The target is the flagellar protein FlgN from Saccharospirillaceae.

Target sequence: MQWSDEYEKALEQHLSELLSLGRQMLAALMEEYDALYQREPPSTEVIAQKATLAQKLATTQDAYVAHIKELGDTDLRAALEAQAPRLIPLLDDTKSMLQQCDRHNQINGRLLTRTHLKNQLFGRLLKSHLPEPTYSRGGQMTENSGATLGKA

Starting design, a 92-residue minibinder: DDDEDDDDLDLPQVTKKFILRPARGSIELLMLKIEYQDIDLAELERYARIIALLLPVMAQVDPGGEAGRRALAEEAARVLAAKRAEIERKAQ

Backbone model:
């Protein structure tokens, strides 16, 4: 199939949108990383931004997949080399960006697990499992009055 | 995940994996915020809307993962309902 200008432009638009959304997601993942590294839950704004970006990525991916389905068994890279080689850097950049996002999300996932464990061991979960109020400091605290609450 | 070498995945597979993991991670993070933070009803409703946005996204990109998604949705619903009841009781 010879590519029309419309086919090439639509493919470029899908790839450019995936790349743009990937860059936005990477920025959100980096903000999430900063919060988790500081032992804080990420802001609701960052979580909402990631959710919106995930939805847009899913929609754009569906459009992209439907678009390239017309190639049948033809390899996309081979088709690009023959029909629109100027888009190969865009394809490679888009793939690399989304792989970078996935690697960064895995890093954030590991930090989240570590933060969750600390909350379980030293926060509400520890107190609910071990109701020994004077034990939490590694030594015996004998007074009800001096122990507690202004500490962060 | 390990069976799918990330370096060899084509763009649709990379995109699918990338969408699915942050979506699940975001829902799990919101459940942690619900369980461990003092939030009001407006914030809880906002969390519920984000979860309701993400579950269909997960279904769209991974139709074969229905059991895991359903389990996650059921847990999120339980966590949301329990927190809503707690907030409403304290408002009396």
């Amino acid at each position: 199939m010879q590519w029309s200008d419309e086919y090439e432009k639509a493919l470029e638009q899908h790839l450019s949108e995936l790349l743009s959304l990937g860059r936005q997601m990477l920025a959100a993942l980096m903000e999430e990383y900063d919060a988790l590294y500081q032992r804080e839950p990420p802001s609701t704004e960052v979580i909402a931004q990631k959710a919106t970006l995930a939805q847009k990525l899913a929609t754009t991916q569906d459009a992209y997949v439907a678009h390239i389905k017309e190639l049948g068994d033809t390899d996309l890279r081979a088709a690009l080399e023959a029909q629109a080689p100027r888009l190969i850097p865009l394809l490679d950049d888009t793939k690399s960006m989304l792989q970078q996002c996935d690697r960064h999300n895995q890093i954030n996932g590991r930090l989240l697990t570590r933060t969750h464990l600390k909350n379980q061991l030293f926060g509400r979960l520890l107190k609910s499992h071990l109701p020994e109020p004077t034990y939490s400091r590694g030594g015996q605290m004998t007074e009800n009055s001096g122990a507690t609450l202004g500490k962060a | 995940d390990d069976d799918e070498d990330d370096d060899d995945l084509d763009l649709p597979q990379v995109t699918k994996k990338f969408i699915l993991r942050p979506a699940r991670g975001s829902i799990e993070l919101l459940m942690l915020k619900i369980e461990y933070q003092d939030i009001d009803l407006a914030e809880l409703e906002r969390y519920a809307r984000i979860i309701a946005l993400l579950l269909p996204v997960m279904a769209q990109v991974d139709p074969g993962g229905e059991a895991g998604r359903r389990a996650l949705a059921e847990e999120a619903a339980r966590v949301l309902a329990a927190k809503r009841a707690e907030i409403e009781r304290k408002a009396q």

The site is a long, mostly helical surface. It runs from the target's Tyr64, Leu91 and Leu98, past Met25 and Leu57, to Ile47 and a loop carrying Pro41 and Pro42. The binder lays its first helix along this stretch and its second against the target's Thr44 to Asp62. All structures and binding effects here are computed rather than measured, and may be mistaken.

Each round edits the binder and is compared with the parent sequence, the best design up to that point.

## Round 1: positions 50 and 54

Against the target, the form with leucine in place of Ile50 and lysine in place of Leu54 is predicted to perform far worse than the parent sequence. The original second-helix residues rest on the target's Ala48 and Ala51, whereas the variant cannot be placed reliably. A charge probably suits this alanine surface poorly, but the two edits cannot be separated.

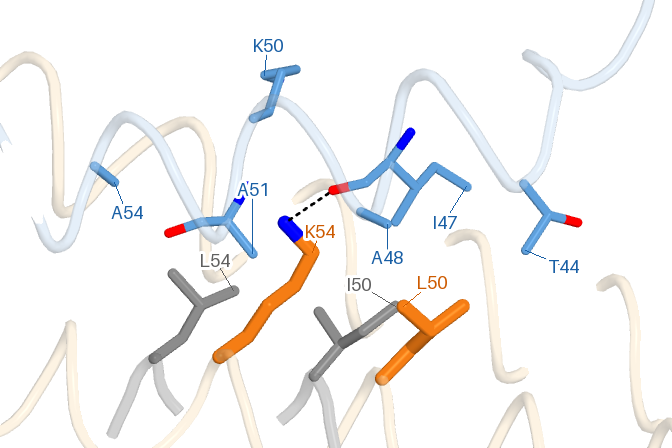
Leucine in place of Ile50 and lysine in place of Leu54 near the target's Ala48 and Ala51, with old side chains gray, new ones orange and target residues blue. These views use one predicted model apiece and draw its polar contacts as dashes; only those that persist from model to model count as bonds in the text.

## Round 2: position 21

With lysine in place of Arg21, the predicted affinity hardly moves. The first-helix arginine forms a salt bridge with the target's Asp102, while lysine only grazes Asp102, Asn105 and Gln106. The bridge appears dispensable, and the parent sequence stays.

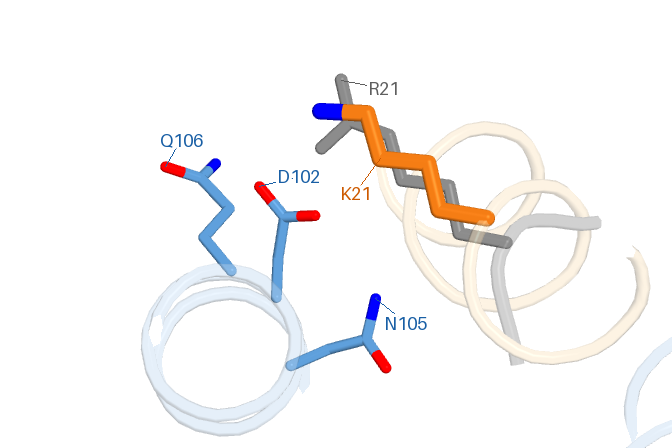
Lysine in place of Arg21, with the target's Asp102, Asn105 and Gln106.

## Round 3: position 29

Introduced into the first helix, glutamine in place of Leu29 lowers the modelled affinity. Leucine nestles against the target's Pro42, Ile47 and Leu112. Glutamine keeps only Leu112 of these and hydrogen-bonds to the target's Glu32, which seems poor compensation for the lost nonpolar contact.

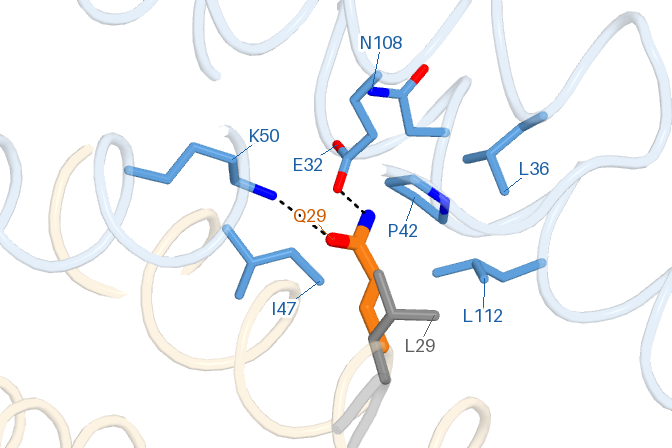
Glutamine in place of Leu29, with the target's Glu32, Pro42, Ile47 and Leu112.

## Round 4: position 30

The predicted effect of phenylalanine in place of Leu30 is strongly negative. Both side chains reach the target's Ile47 from the first helix. Elsewhere, the binder's Lys16 loses its backbone hydrogen bond to the target's Gln61, and the binder's Val57 leaves the target's Ala54. The ring may be too bulky for the helices to sit as before, though the local contact does not explain so large a drop.

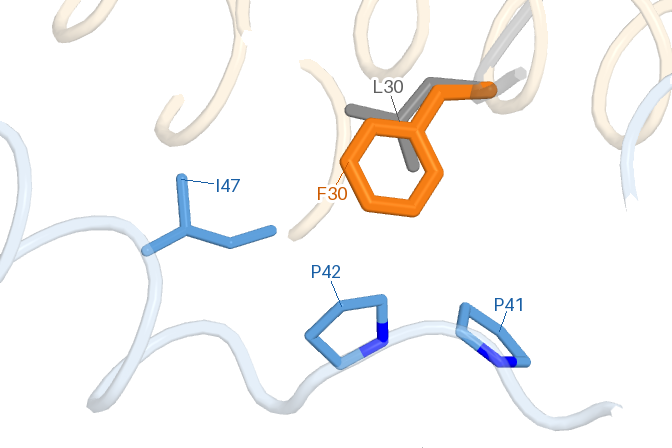
Phenylalanine in place of Leu30 near the target's Pro41, Pro42 and Ile47, with the old binder laid onto the new pose.

## Round 5: positions 33 and 56

With methionine in place of Lys33 and lysine in place of Pro56, predicted binding goes up. Lys33, in the first helix, touches the target's Pro41 and Ile47 and hydrogen-bonds to the backbone of Pro42; methionine retains only Ile47. Position 56 makes no lasting target contact in either form.

Methionine may suit the nonpolar Ile47 better, and removing a proline may steady the second helix, but neither edit is tested alone. Both enter the parent sequence.

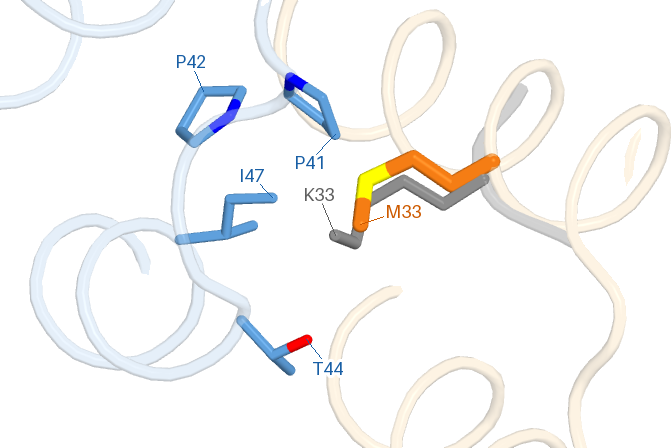
Methionine in place of Lys33, with the target's Pro41, Pro42 and Ile47.

## Round 6: position 11

The form with asparagine in place of Leu11 is predicted to perform worse than the parent sequence. At the start of the first helix, leucine lies among the target's Tyr64, Leu91, Thr94 and Lys95. Asparagine holds none of them, the binder shifts, and neighbouring backbone hydrogen bonds to the target's Lys95 and Gln61 disappear. Leucine appears to anchor this end.

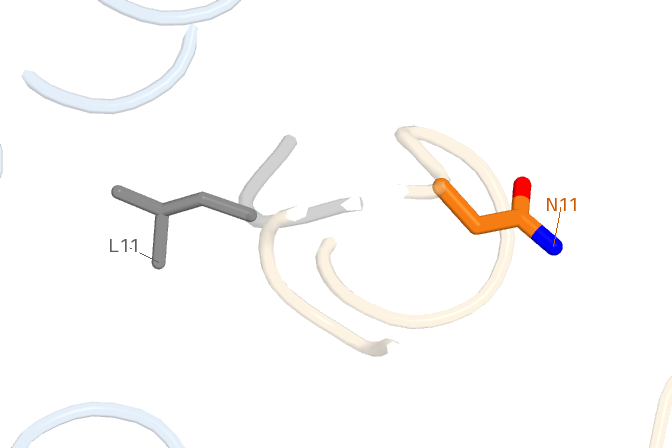
Asparagine in place of Leu11, with the old binder laid onto the new pose and no target residue near enough to draw.

## Round 7: positions 15 and 17

With asparagine in place of Thr15 and arginine in place of Lys17, the computed affinity moves downward. Threonine hydrogen-bonds to the target's Gln61 and touches Leu98, while asparagine merely rests against Gln61. Position 17 only brushes the target's Asp102 either way. The binder's Val14 and Phe18, in the same helix, also lose contacts. Losing threonine's combination of hydroxyl and methyl is the likelier cause, though it is not isolated.

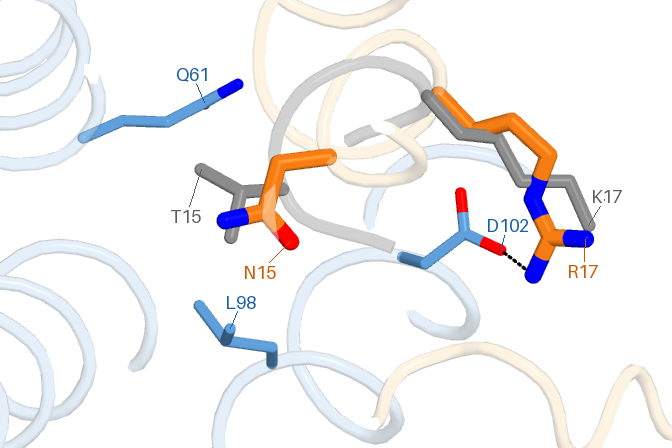
Asparagine in place of Thr15 and arginine in place of Lys17, with the target's Gln61, Leu98 and Asp102.

## Round 8: position 30

Introduced into the binder, lysine in place of Leu30 severely compromises the predicted affinity. Leucine sits against the target's Ile47, but with lysine no dependable binding arrangement emerges. Taken with the phenylalanine result, this suggests that the position needs both nonpolar character and moderate size.

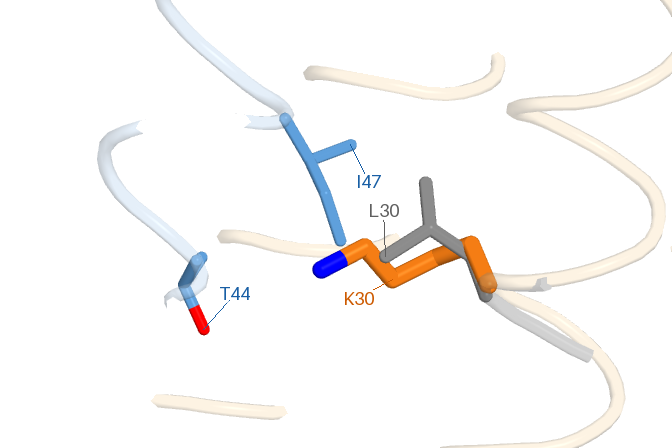
Lysine in place of Leu30 near the target's Thr44 and Ile47, with the variant laid onto the earlier design's pose.

## Round 9: position 47

The computed effect of glutamine in place of Tyr47 is neutral. This second-helix tyrosine leans on the target's Thr44 and hydrogen-bonds to it. Glutamine keeps the bond, and the binder's Glu43 gains one to the same threonine. The ring seems unnecessary, but without a gain the edit is not kept.

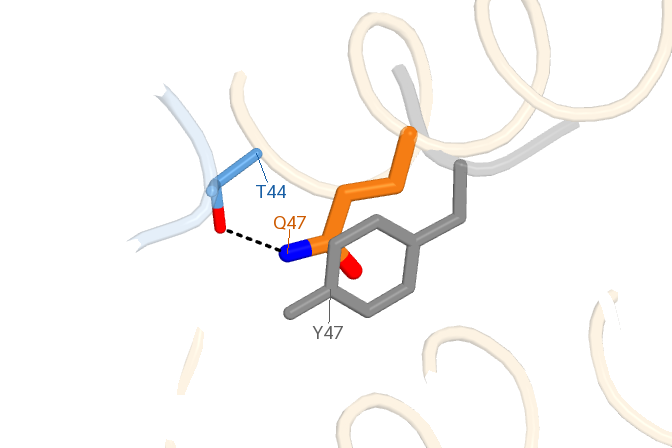
Glutamine in place of Tyr47, with the target's Thr44.

## Round 10: position 22

With leucine in place of Pro22, modelled binding goes up. Proline, midway along the first helix, touches only the target's Asn105, whereas leucine also reaches Met25 and Lys50. The binder's Arg21 gains hydrogen bonds to the target's Asn105 and Gln106, although its Phe18 leaves the target's Leu98.

Leucine probably fills space that proline leaves open, and it restores a backbone NH that can support the helix. It joins the parent sequence.

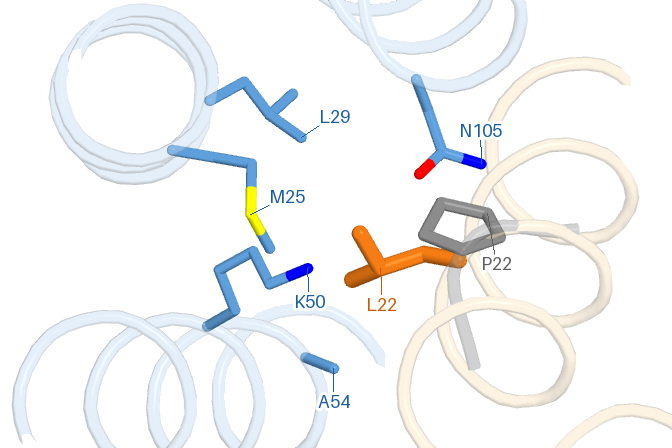
Leucine in place of Pro22, with the target's Met25, Lys50 and Asn105.

## Round 11: position 46

Against the target, the form with glutamine in place of Arg46 is predicted to perform on a par with the parent sequence. This second-helix position keeps its contact with the target's Thr44 but gives up a salt bridge to Glu45. Such bridges often contribute little when water can reach them, which may apply here.

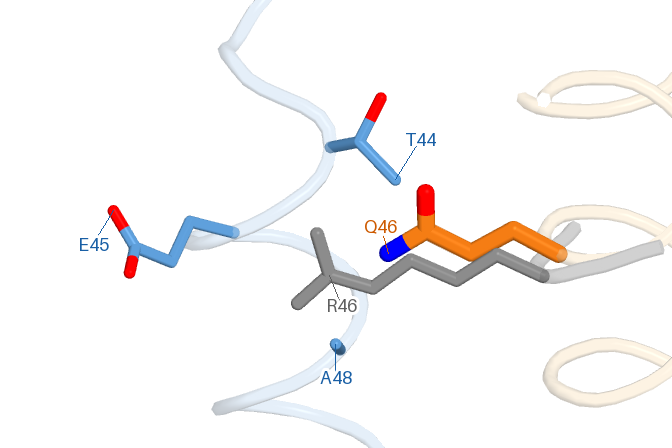
Glutamine in place of Arg46, with the target's Thr44, Glu45 and Ala48.

## Round 12: positions 35 and 47

With glutamine in place of Glu35 and valine in place of Tyr47, the expected affinity is essentially unchanged. Position 35, late in the first helix, trades a faint contact with the target's His129 for one with Leu126. Valine scarcely reaches the target's Thr44, where tyrosine rests. Both positions look peripheral.

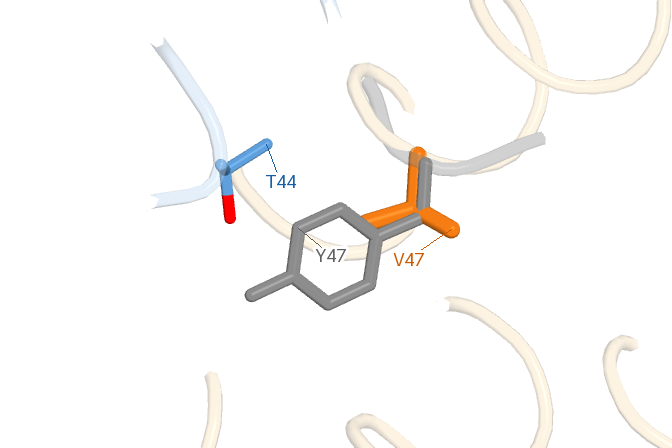
Valine in place of Tyr47, with the target's Thr44.

## Round 13: positions 21 and 60

Introduced together, isoleucine in place of Arg21 and glutamate in place of Gln60 conserve the predicted affinity. Isoleucine gives up the salt bridge to the target's Asp102 and the hydrogen bonds to Asn105 and Gln106. In the second helix, glutamate loses glutamine's contact with the target's Ala58 and its bond to Asp62, perhaps through charge repulsion. These polar links seem to add little overall.

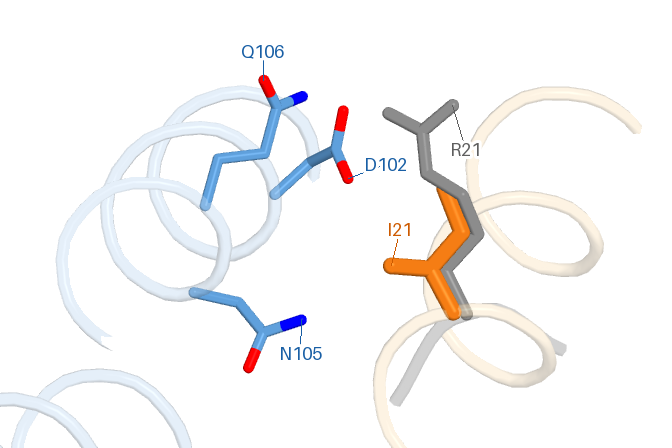
Isoleucine in place of Arg21, with the target's Asp102, Asn105 and Gln106.

## Round 14: position 17

The modelled effect of glycine in place of Lys17 is neutral. Lysine's marginal contact with the target's Asp102 vanishes, as do the hydrogen bonds from the binder's Arg21. Farther along the helix, the binder's Met33 and Tyr36 pick up the target's Pro41 and Arg124. The lysine side chain appears expendable.

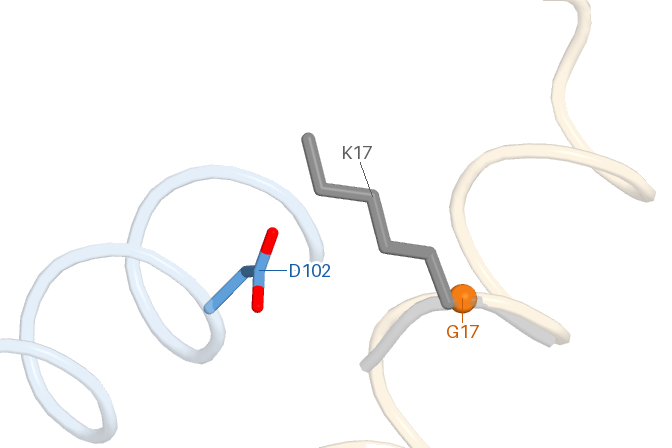
Glycine in place of Lys17, with the target's Asp102.

## Round 15: position 19

With leucine in place of Ile19, predicted binding stays put. Both first-helix residues lie against the target's Leu57 and Ala58. Leucine adds Ala54, while the binder's Phe18 loses Leu57. This nonpolar patch seems to accept either shape.

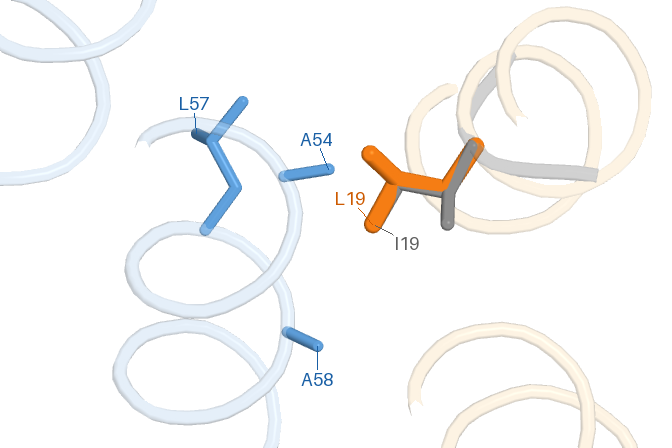
Leucine in place of Ile19, with the target's Ala54, Leu57 and Ala58.

## Round 16: positions 7 and 9

The form with methionine in place of Asp7 and alanine in place of Leu9 is predicted to match the parent sequence. Both positions, in the binder's opening loop, keep their backbone hydrogen bonds to the target's Lys95, which may explain why the side chains matter little. A new salt bridge from the binder's Asp5 to the target's Arg103 brings no evident gain.

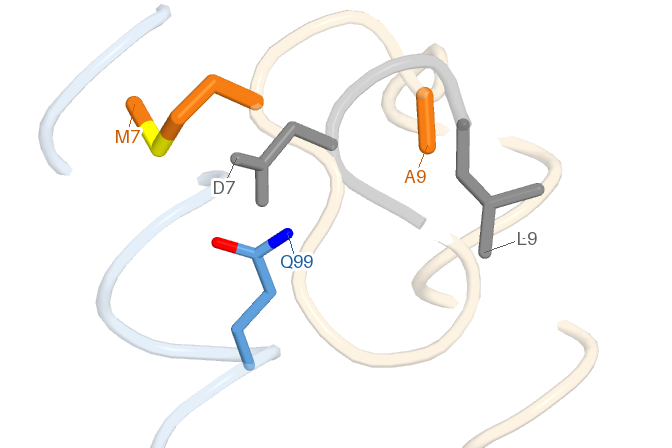
Methionine in place of Asp7 and alanine in place of Leu9, with the target's Gln99.

## Round 17: position 17

With glutamate in place of Lys17, the computed affinity holds steady. The faint contact with the target's Asp102 goes, along with hydrogen bonds from the binder's Arg21. Tolerance of a reversed charge, as of glycine, suggests that this side chain lies outside the working interface.

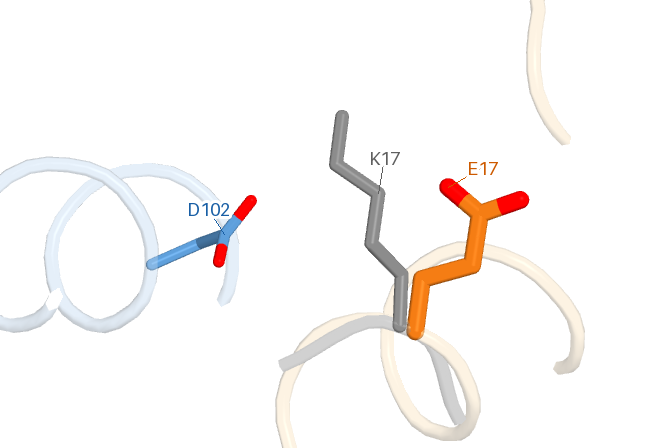
Glutamate in place of Lys17, with the target's Asp102.

## Round 18: position 14

Introduced into the first helix, isoleucine in place of Val14 leaves the predicted affinity about the same. Both meet the target's Lys95, Leu98 and Gln99, so the extra carbon finds no new partner. The binder's Asp7 loses its backbone bond to the target's Lys95 without apparent cost.

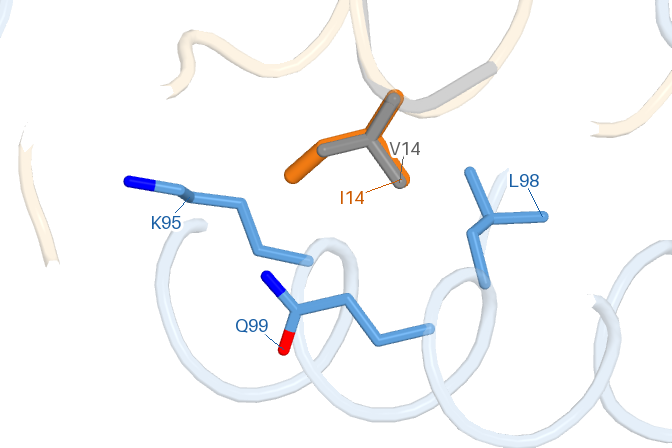
Isoleucine in place of Val14, with the target's Lys95, Leu98 and Gln99.

## The resulting design

The best design is the parent sequence from round 10, with leucine in place of Pro22, methionine in place of Lys33 and lysine in place of Pro56. It is predicted to bind far better than the start, and its interface is modelled with confidence.

Final sequence: DDDEDDDDLDLPQVTKKFILRLARGSIELLMLMIEYQDIDLAELERYARIIALLLKVMAQVDPGGEAGRRALAEEAARVLAAKRAEIERKAQ

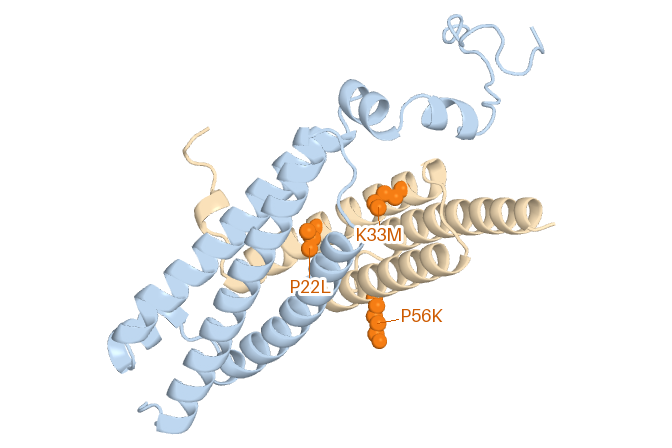
The whole final complex, with the target pale blue, the binder pale orange and the side chains that differ from the start as orange spheres.

## What this target wants

The predictions favor well-fitted nonpolar side chains along the binder's first helix. Leucine is preferred at position 11, against the target's Tyr64 and Leu91; at 22, against Met25 and Lys50; at 29, against Pro42, Ile47 and Leu112; and at 30, against Ile47. The binder's Phe18 covers a broad patch around the target's Met25 and Leu57, though it is never varied. Positions 14 and 19 accept the similar aliphatic residues tried.

Paired edits give less certain support for keeping the binder's Thr15, its Ile50 and Leu54 over the target's alanines, and Met33 together with Lys56.

The predictions disfavor polar replacements at binder positions 11 and 29, proline at 22, and either a ring or a positive charge at 30. Binder positions 7, 9, 17, 21, 35, 46, 47 and 60 look more forgiving, and the salt bridges to the target's Glu45 and Asp102 appear to matter less than the nonpolar fit.